# Designing a nanobody against a Chamaesiphon CVNH domain protein

Target, a CVNH domain protein from Chamaesiphon: MKFNWLVIGILTIALGTVDRPSLAIDNDLNGDGFRLPSGNIACYLSNNKDLRCDIRSGLNPKPKSPCELDWTGISLDRHKPAQPSCAGDTIFGSYPVLNYGSTWKRAGLKCTARTTGLTCINPRQHGFFLNRTRWQVF

Starting nanobody, numbered sequentially along the chain: QVQLVESGGGLVQPRGSLRLSCAASGFTVSEYFMSWYRQAPGKEREMVSTISFGDDFTNYSDSVKGRFTISRDNAKNTVYLHMNSLKPEDTAVYYCNANNDDDFPWGQGTQVTVSS

Backbone model:
């Protein structure tokens, strides 16, 4: 007469639902572009190496360097430090949404969307942070 | 006036440990991504580790992953680098900075020397 609490209590297979931040871990976007939920920030990877992220509200504060075009956002390649983008065009378009808490990964680059902003890093661990009111490269 | 003062370096044996400190004044470290960099003689300055504002992101170069830990004490306005399992290749001057298009003056750094 011994029972198997195991038969029932072990549906710890339901453990698959336990403390699952799977929204953040498993939600990889792998295409060439993405946008954040508000649509203020979008990013596009060209030539499998050059990530450009544009921000509709503009870089605030403005970079001190001159720009004859517009400060559209921040760019990051696989090897060099990130830098502000001075461009006359935009990369905005129809891209899948990168939900908050989720990551985009491609070509060794990784971007994570949070309600506080977007953070991206390259294989050399250089990167940037970007939101409506601030930006930083690192 | 923004200042960053690094300390805690020294001469240490291989596999030893050090804790570096980065005391900031003129700004609040908890409002910025703060990074440690290092520069060995004859080499370019390289990224070591970064911590985000809000402490929800930390990052480490491949050469230090698993050995170094970045942290921040907001009450002291100070960033730390805990360095374990030190190797001769870790010998360098270490700097902290927010490193941005804005001017954050570099401090003098703190020398770490790992000898045999």
């Amino acid at each position: 007469m011994k029972f198997n609490w195991l038969v029932i209590g072990i549906l710890t297979i339901a453990l698959g639902t336990v403390d699952r931040p799977s929204l953040a871990i498993d939600n990889d976007l792998n295409g060439d572009g993405f946008r954040l939920p508000s649509g203020n920030i979008a990013c596009y990877l060209s030539n499998n190496k050059d990530l450009r992220c544009d921000i509709r509200s503009g870089l605030n504060p403005k970079p001190k360097s001159p720009c004859e075009l517009d400060w559209t956002g921040i760019s990051l390649d696989r090897h060099k430090p990130a830098q502000p983008s001075c461009a006359g065009d935009t990369i905005f378009g129809s891209y899948p949404v990168l939900n908050y808490g989720s990551t985009w990964k491609r070509a060794g680059l990784k971007c994570t969307a949070r309600t506080t902003g977007l953070t991206c890093i390259n294989p050399r661990q250089h990167g940037f942070f970007l939101n409506r009111t601030r930006w930083q490269v690192f | 006036q923004v200042q960053l003062v690094e300390s805690g370096g020294g001469l240490v044996q291989p596999r030893g440990s050090l804790r570096l400190s980065c005391a900031a004044s003129g700004f609040t470290v908890s409002e910025y991504f703060m990074s440690w960099y290092r520069q060995a003689p004859g080499k370019e300055r390289e990224m070591v580790s970064t911590i985000s504002f809000g402490d929800d992101f930390t990052n480490y170069s491949d050469s230090v992953k698993g050995r170094f830990t970045i942290s921040r004490d907001n009450a002291k306005n100070t960033v730390y680098l805990h360095m374990n399992s030190l190797k001769p290749e870790d010998t360098a001057v270490y700097y902290c900075n927010a490193n941005n298009d804005d001017d954050f003056p570099w401090g003098q750094g703190t020398q770490v020397t790992v000898s045999s």

All structures and outcomes here are computed rather than measured, with each effect drawn from a comparison of predicted interfaces.

## Design 1: Y32L, G54D, N100Y, D101G

In the starting binder, Y32 rests against target Q136, and N100 lies along target W135 and Q136, hydrogen bonding to the backbone of W135 and V137. Binder D101 only grazes the target, and G54 has no steady partner.

All told, this variant is predicted to bind more strongly, and it becomes the parent. L32 adds contact with target R134, while Y100 settles against target P61 and R134, surfaces that suit an aromatic ring. Binder D102 now reaches target P63 and K64, perhaps helped by the flexibility of G101, though no substitution can be credited alone.

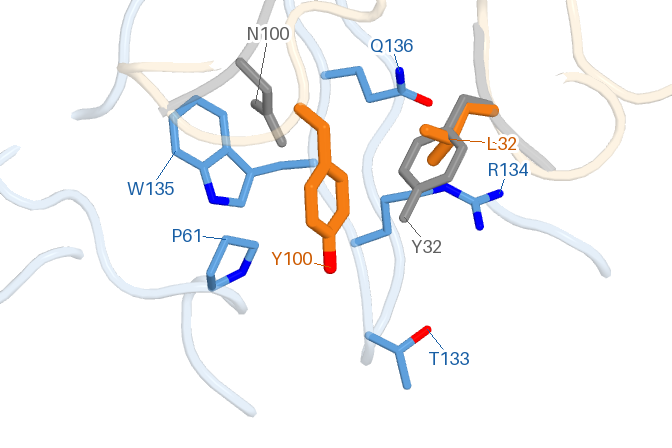
N100Y and Y32L near target P61, R134 and Q136, with old side chains gray, new ones orange and target residues blue. These views use one predicted model apiece and draw its polar contacts as dashes; some don't hold up in repeat predictions, and the text doesn't count them.

## Design 2: L32V, F53I

The parent's L32, in CDR1, touches target R134 and Q136, while F53, in CDR2, covers target T116 and F129.

In silico, affinity declines sharply relative to the parent. V32 keeps only R134 and I53 only F129, so these smaller, β-branched side chains probably lack the reach to cover the same surface.

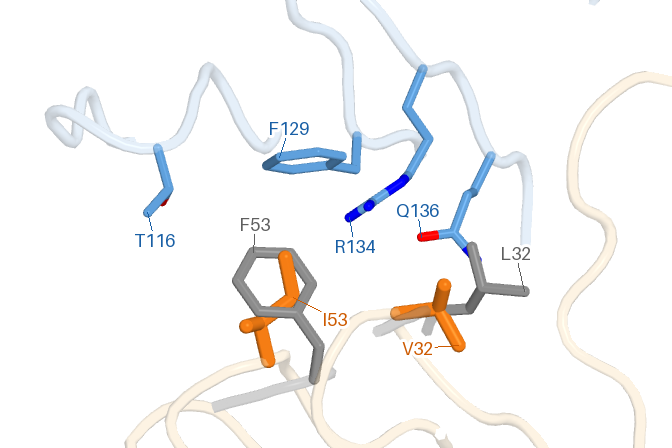
F53I and L32V beside target T116, F129, R134 and Q136.

## Design 3: T50N, N99S, Y100R

Binder T50 sits against target F138. In CDR3, N99 touches target V137 and bonds to its backbone, and Y100 leans on target P61 and R134.

These substitutions greatly reduce predicted affinity. The complex cannot be modelled reliably, so any explanation is tentative, but an arginine at 100 could be repelled by target R134.

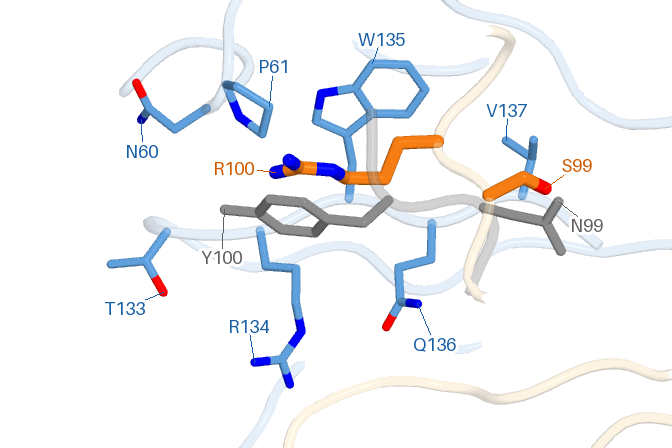
Y100R and N99S, laid onto the parent's pose, near target P61, R134 and V137.

## Design 4: E31R, L32G, F33W, Y100L

Binder E31 makes a backbone hydrogen bond with target R134, which L32 and Y100 also touch. Binder F33 nestles against target T119, F129 and F138 and makes a backbone bond with Q136.

The computed verdict is much reduced binding. The binder shifts, G32 and L100 hardly reach R134, and the backbone bonds from binder positions 33 and 98 to Q136 disappear. Less packing around R134 and a bulkier ring at 33 could both contribute.

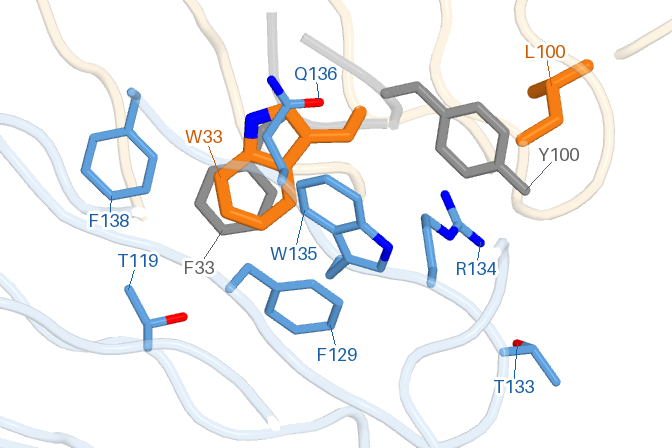
F33W and Y100L among target T119, F129, R134, Q136 and F138.

## Design 5: N99P, D102L

Binder N99 engages target V137. Binder D102 touches target P63 and W135 and hydrogen bonds to the loop at K64 and S65.

With these substitutions, the modelled hold on the target loosens considerably. P99 meets target Q136 and F138, but L102 merely skims the surface, and its side chain cannot hydrogen bond. Binder Y100 gains a backbone bond to V137 but leaves P61, and A98 loses its bond to Q136, suggesting that CDR3 is displaced.

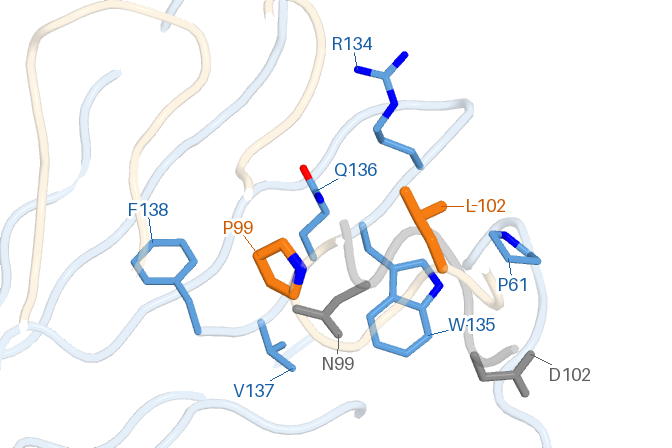
D102L and N99P near target W135, Q136, V137 and F138.

## Design 6: T50L, D56W, N99L, D102M

In CDR2, T50 contacts target F138 and D56 forms a salt bridge with target R114. In CDR3, N99 meets target V137 and D102 holds the loop around target K64.

Overall, the variant is predicted to bind far more weakly. L50 retains F138, W56 spreads over target T112, R114 and T119, and L99 touches V137 and F138. However, M102 has no stable contact, and the binder again loses the A98 bond and Y100's contact with P61. The added hydrophobic packing apparently cannot compensate.

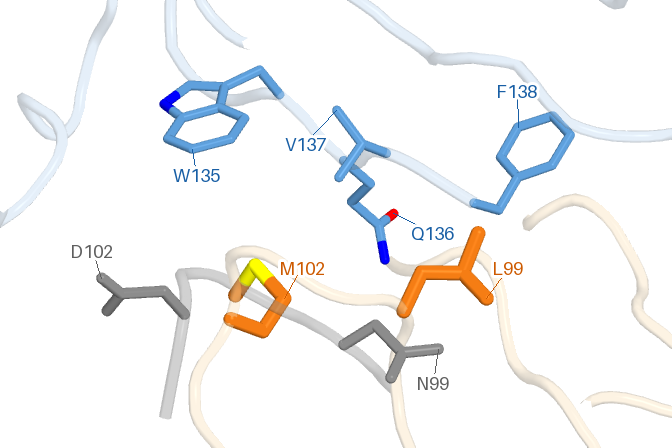
D102M and N99L alongside target W135, Q136, V137 and F138.

## Design 7: D55G, N99P, D102L

This design combines the substitutions of design 5, at the binder's contacts with target V137 and the K64 loop, with one at D55, which has no regular partner.

Computed affinity falls far below the parent's. G55 makes no lasting contact, A98 again loses its bond, and Y100 abandons target P61 and R134 for V137. The shared CDR3 pair is the likely cause.

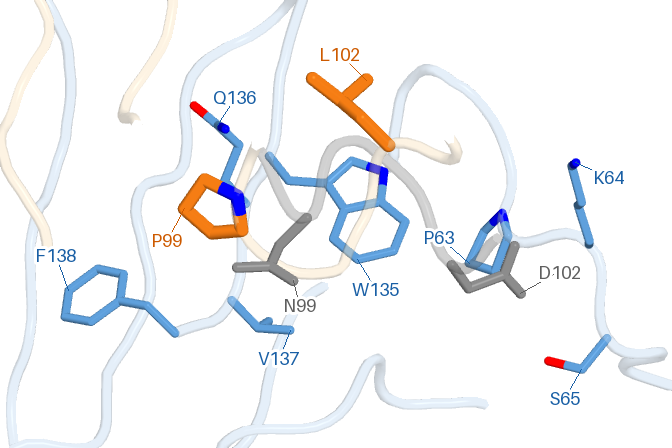
N99P and D102L with target K64, S65, Q136 and V137.

## Design 8: V29F, D56L

Binder V29, in CDR1, has no consistent contact with the target, while D56 pairs with target R114.

The substitutions enhance predicted affinity, and this design becomes the parent. Neither new side chain steadily touches the target, so the R114 salt bridge appears dispensable. Binder E31 trades its backbone bond with target R134 for a salt bridge. F29 may adjust CDR1 from within, but the contacts do not settle the cause.

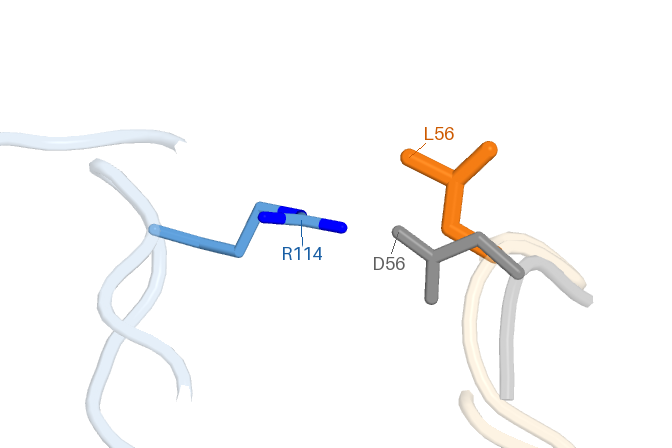
D56L beside target R114.

## Design 9: F33I, F53I

Both binder phenylalanines lie against target F129, with F33 also reaching target F138 and F53 reaching target T116.

The prediction is greatly reduced binding, with no dependable placement of the binder. Isoleucine is hydrophobic too, so the target's aromatic patch may need the breadth of a flat ring at one or both positions.

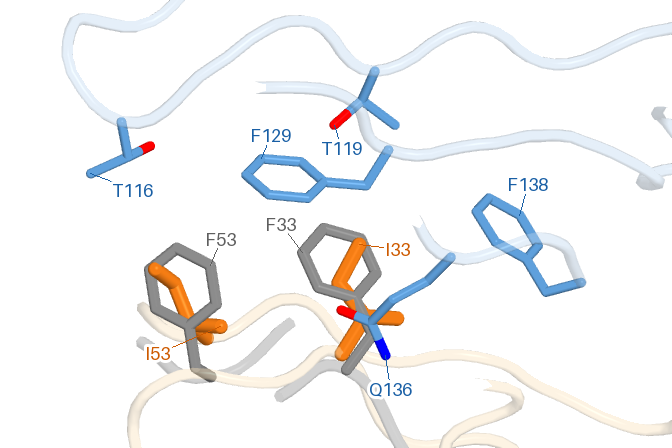
F33I and F53I around target T116, F129 and F138.

## Design 10: S35R, Y100D, D102N

Binder S35 only brushes target F138, Y100 rests on target P61 and R134, and D102 bonds to the backbone of target K64 and S65.

Here the binder's predicted grip slackens markedly. R35 reaches F138 and the backbone of target Q125, but the pose moves, D100 and N102 largely disengage, and binder E31 loses its salt bridge. An acid at 100 does not pair with R134, and the long arginine may help push the binder out of place.

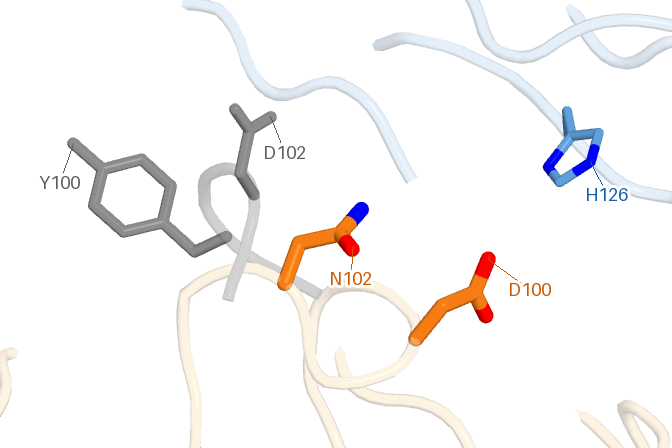
Y100D and D102N, with target H126 drawn.

## Design 11: Y100I, D102W, D103F

Binder Y100 covers target P61 and R134, D102 grips the loop at target K64, and D103 forms a salt bridge with that lysine.

Taken together, the variant is expected to bind more weakly. I100 and F103 make only glancing contacts, and W102 makes no steady one. These hydrophobic side chains seem to find nothing to replace the ring packing and polar bonds.

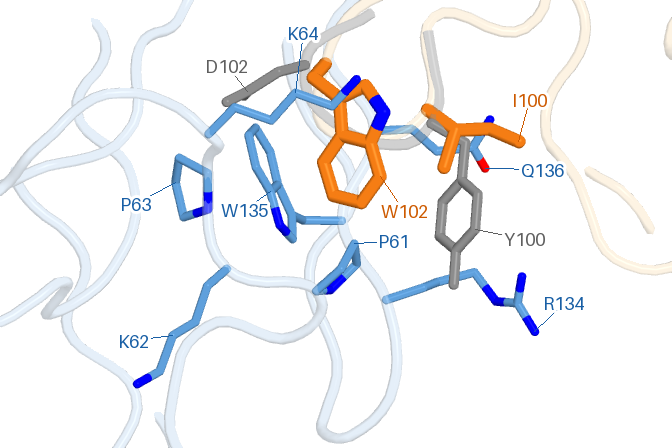
D102W and Y100I near target P61, P63, K64 and R134.

## Design 12: S52G, D103G

Binder S52 has no persistent partner, whereas D103 lies against target K64 and pairs with its charge.

In silico, affinity is on par with the parent, which stays in place. Neither glycine engages the target. Binder G101 gains a backbone bond to target W135, while D102 loses its bond to target S65. The K64 salt bridge is either worth little or offset by the new bond.

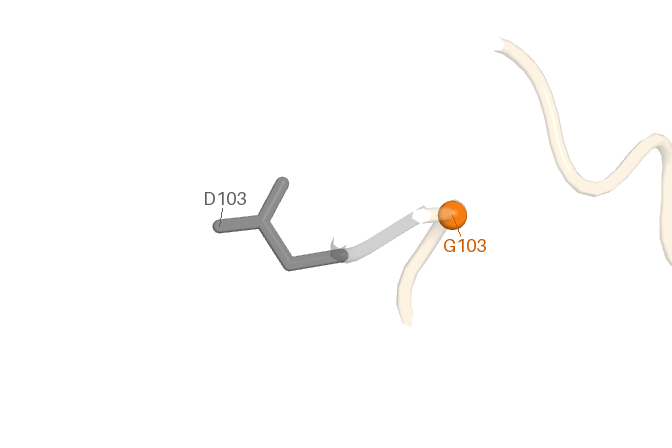
D103G, with no target residue close enough to be drawn.

## Design 13: T50G, F57M, N99D

Binder T50 and F57 both touch target F138, and F57 extends over target T119 and I121. Binder N99 bonds to the backbone of target V137.

The substitutions severely reduce computed affinity and leave the binding mode uncertain. Thinner packing around F138 is a plausible cause, as is a charge placed beside the nonpolar V137.

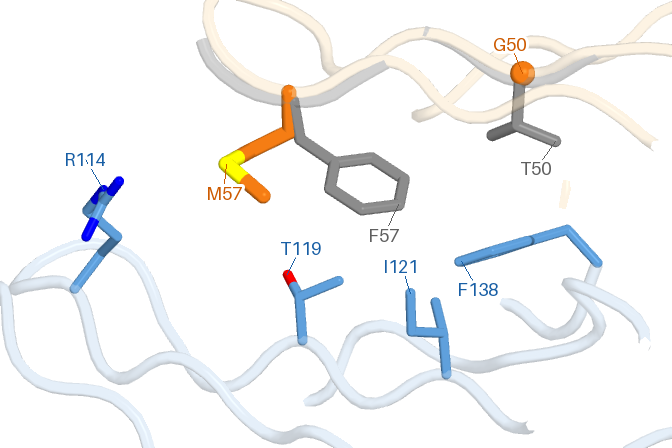
F57M and T50G, laid onto the parent's pose, near target T119, I121 and F138.

## Design 14: L32F, F33Y, F53L, F57V

Binder L32 touches target Q136, while F33, F53 and F57 together cover target T116, T119, I121, F129 and F138.

The modelled verdict is far poorer binding, and no credible complex emerges. Two side chains grow and two shrink, which probably spoils the fit, although their effects cannot be separated.

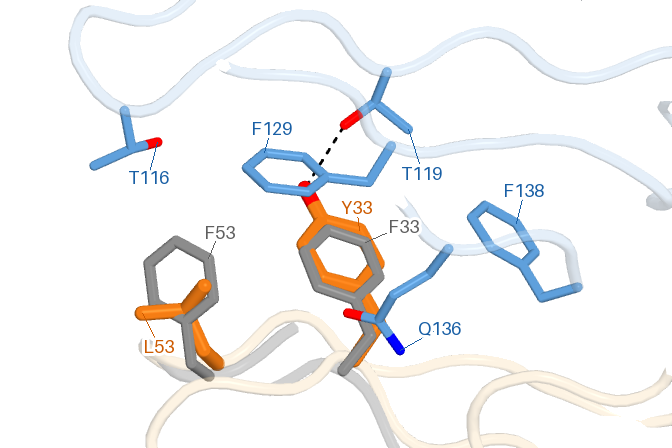
F33Y and F53L among target T116, T119, F129 and F138.

## Design 15: T58I, N99M, D103G

Binder T58, in CDR2, has no steady contact. Binder N99 touches target V137 and bonds to its backbone, and D103 pairs with target K64.

With these substitutions, the predicted hold tightens, and this design becomes the parent. M99 lies against V137 without the asparagine's hydrogen bond, a reasonable match for a nonpolar neighbor, while I58 and G103 stay clear of the target. Binder E31 regains its backbone bond to target R134, and G101 bonds to target W135. Because design 12 had D103G and that G101 bond without a predicted gain, N99M or T58I more likely makes the difference.

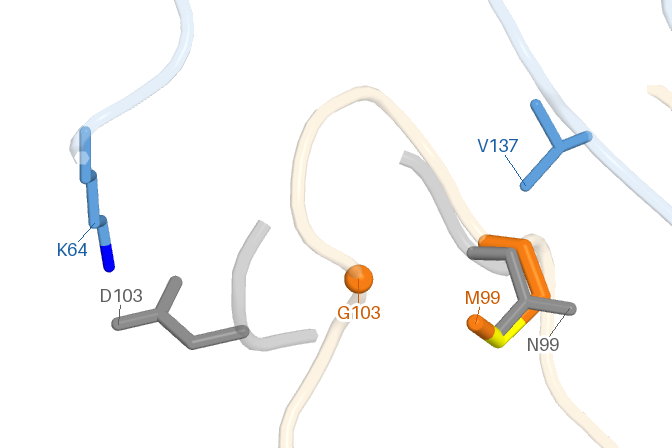
N99M and D103G with target K64 and V137.

## Design 16: F33Y, N59D

Binder F33 sits against target F129 and F138, and N59, in CDR2, hydrogen bonds to the backbone of target Q125.

On balance, the variant is predicted to bind much more weakly. Y33 keeps the ring contacts and adds a hydrogen bond to target T119, but D59 loses the Q125 bond, perhaps because aspartate has no side-chain donor. Burying the tyrosine hydroxyl may also carry a cost.

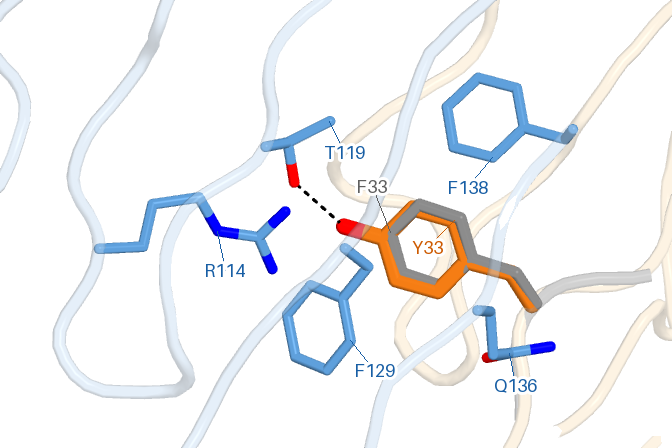
F33Y near target T119, F129, Q136 and F138.

## Design 17: L32I, F33M

Binder L32 rests on target Q136, and F33 makes a backbone bond with it while contacting target F129 and F138.

Modelled affinity drops steeply from the parent's. M33 preserves those contacts, but I32 scarcely reaches the target and binder A98 loses its bond to Q136. Branching at 32 may fit poorly, and a flexible methionine may seat less firmly than a ring.

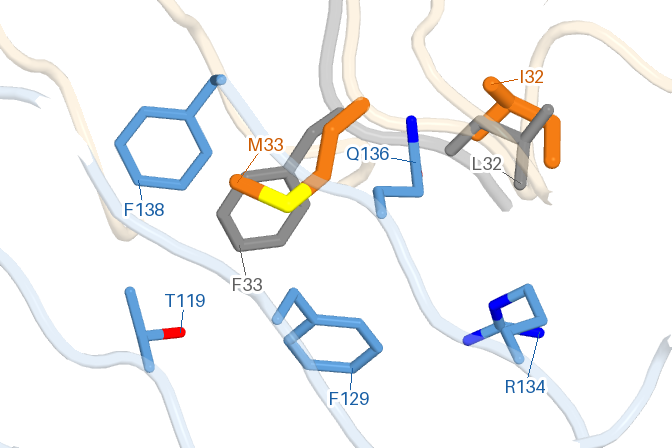
F33M and L32I beside target F129, R134, Q136 and F138.

## Design 18: F29V, M99F, Y100F

Binder F29 has no regular target contact, M99 touches target V137, and Y100 lies against target P61 and R134.

These substitutions reduce predicted affinity. F100 keeps the tyrosine's contacts and F99 adds a backbone bond to V137, but binder E31 loses its salt bridge with R134. That bridge arrived with F29 in design 8, hinting that the ring supports CDR1 indirectly.

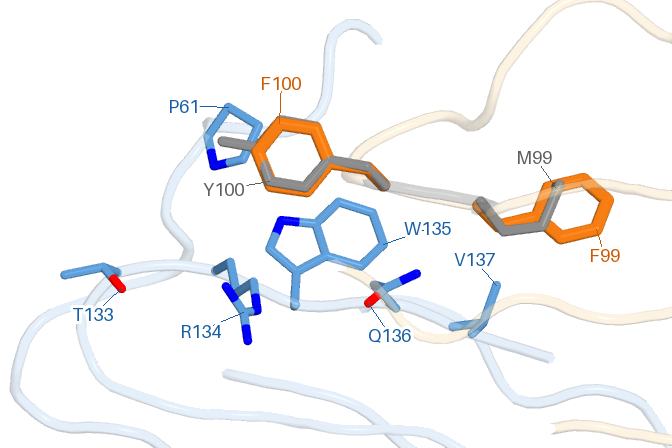
Y100F and M99F near target P61, R134 and V137.

## The best design

Design 15 is the best overall, with a confidently modelled interface and far stronger predicted binding than the start. It carries V29F, Y32L, G54D, D56L, T58I, N99M, N100Y, D101G and D103G.

Final sequence: QVQLVESGGGLVQPRGSLRLSCAASGFTFSELFMSWYRQAPGKEREMVSTISFDDLFINYSDSVKGRFTISRDNAKNTVYLHMNSLKPEDTAVYYCNAMYGDGFPWGQGTQVTVSS

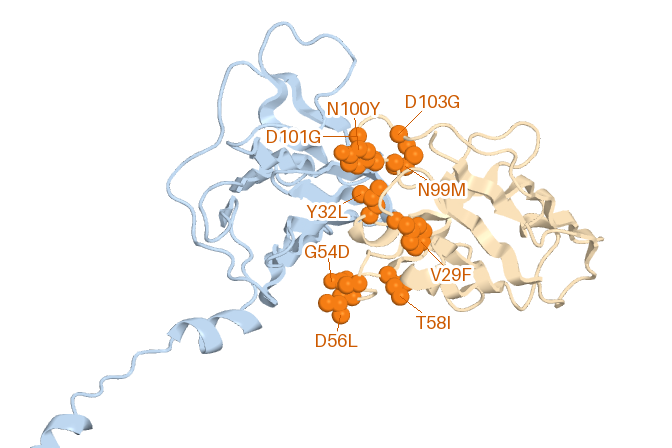
The final complex, with the target pale blue, the binder pale orange and side chains that differ from the start as orange spheres.

## What this target wants from a binder

The predictions favor phenylalanines at binder positions 33, 53 and 57, covering target F129, F138 and their neighbors, with T50 alongside and N59 bonding to target Q125. They also favor backbone hydrogen bonds from binder positions 31, 33, 98 and 101 to the target strand from R134 to Q136.

Along that strand, the preferred binder side chains are glutamate at 31 for R134, leucine at 32 for Q136, methionine at 99 for V137, and tyrosine at 100 for P61 and R134. D102 holds the target's K64 loop, and F29 may help from behind the interface. The salt bridges from binder positions 56 and 103 appear expendable.

Since substitutions came in groups, individual preferences remain inferences. The predictions argue against replacing the three interface phenylalanines, shortening or β-branching position 32, putting a charged or aliphatic residue at 100, removing D102, or disturbing the bond between binder A98 and target Q136.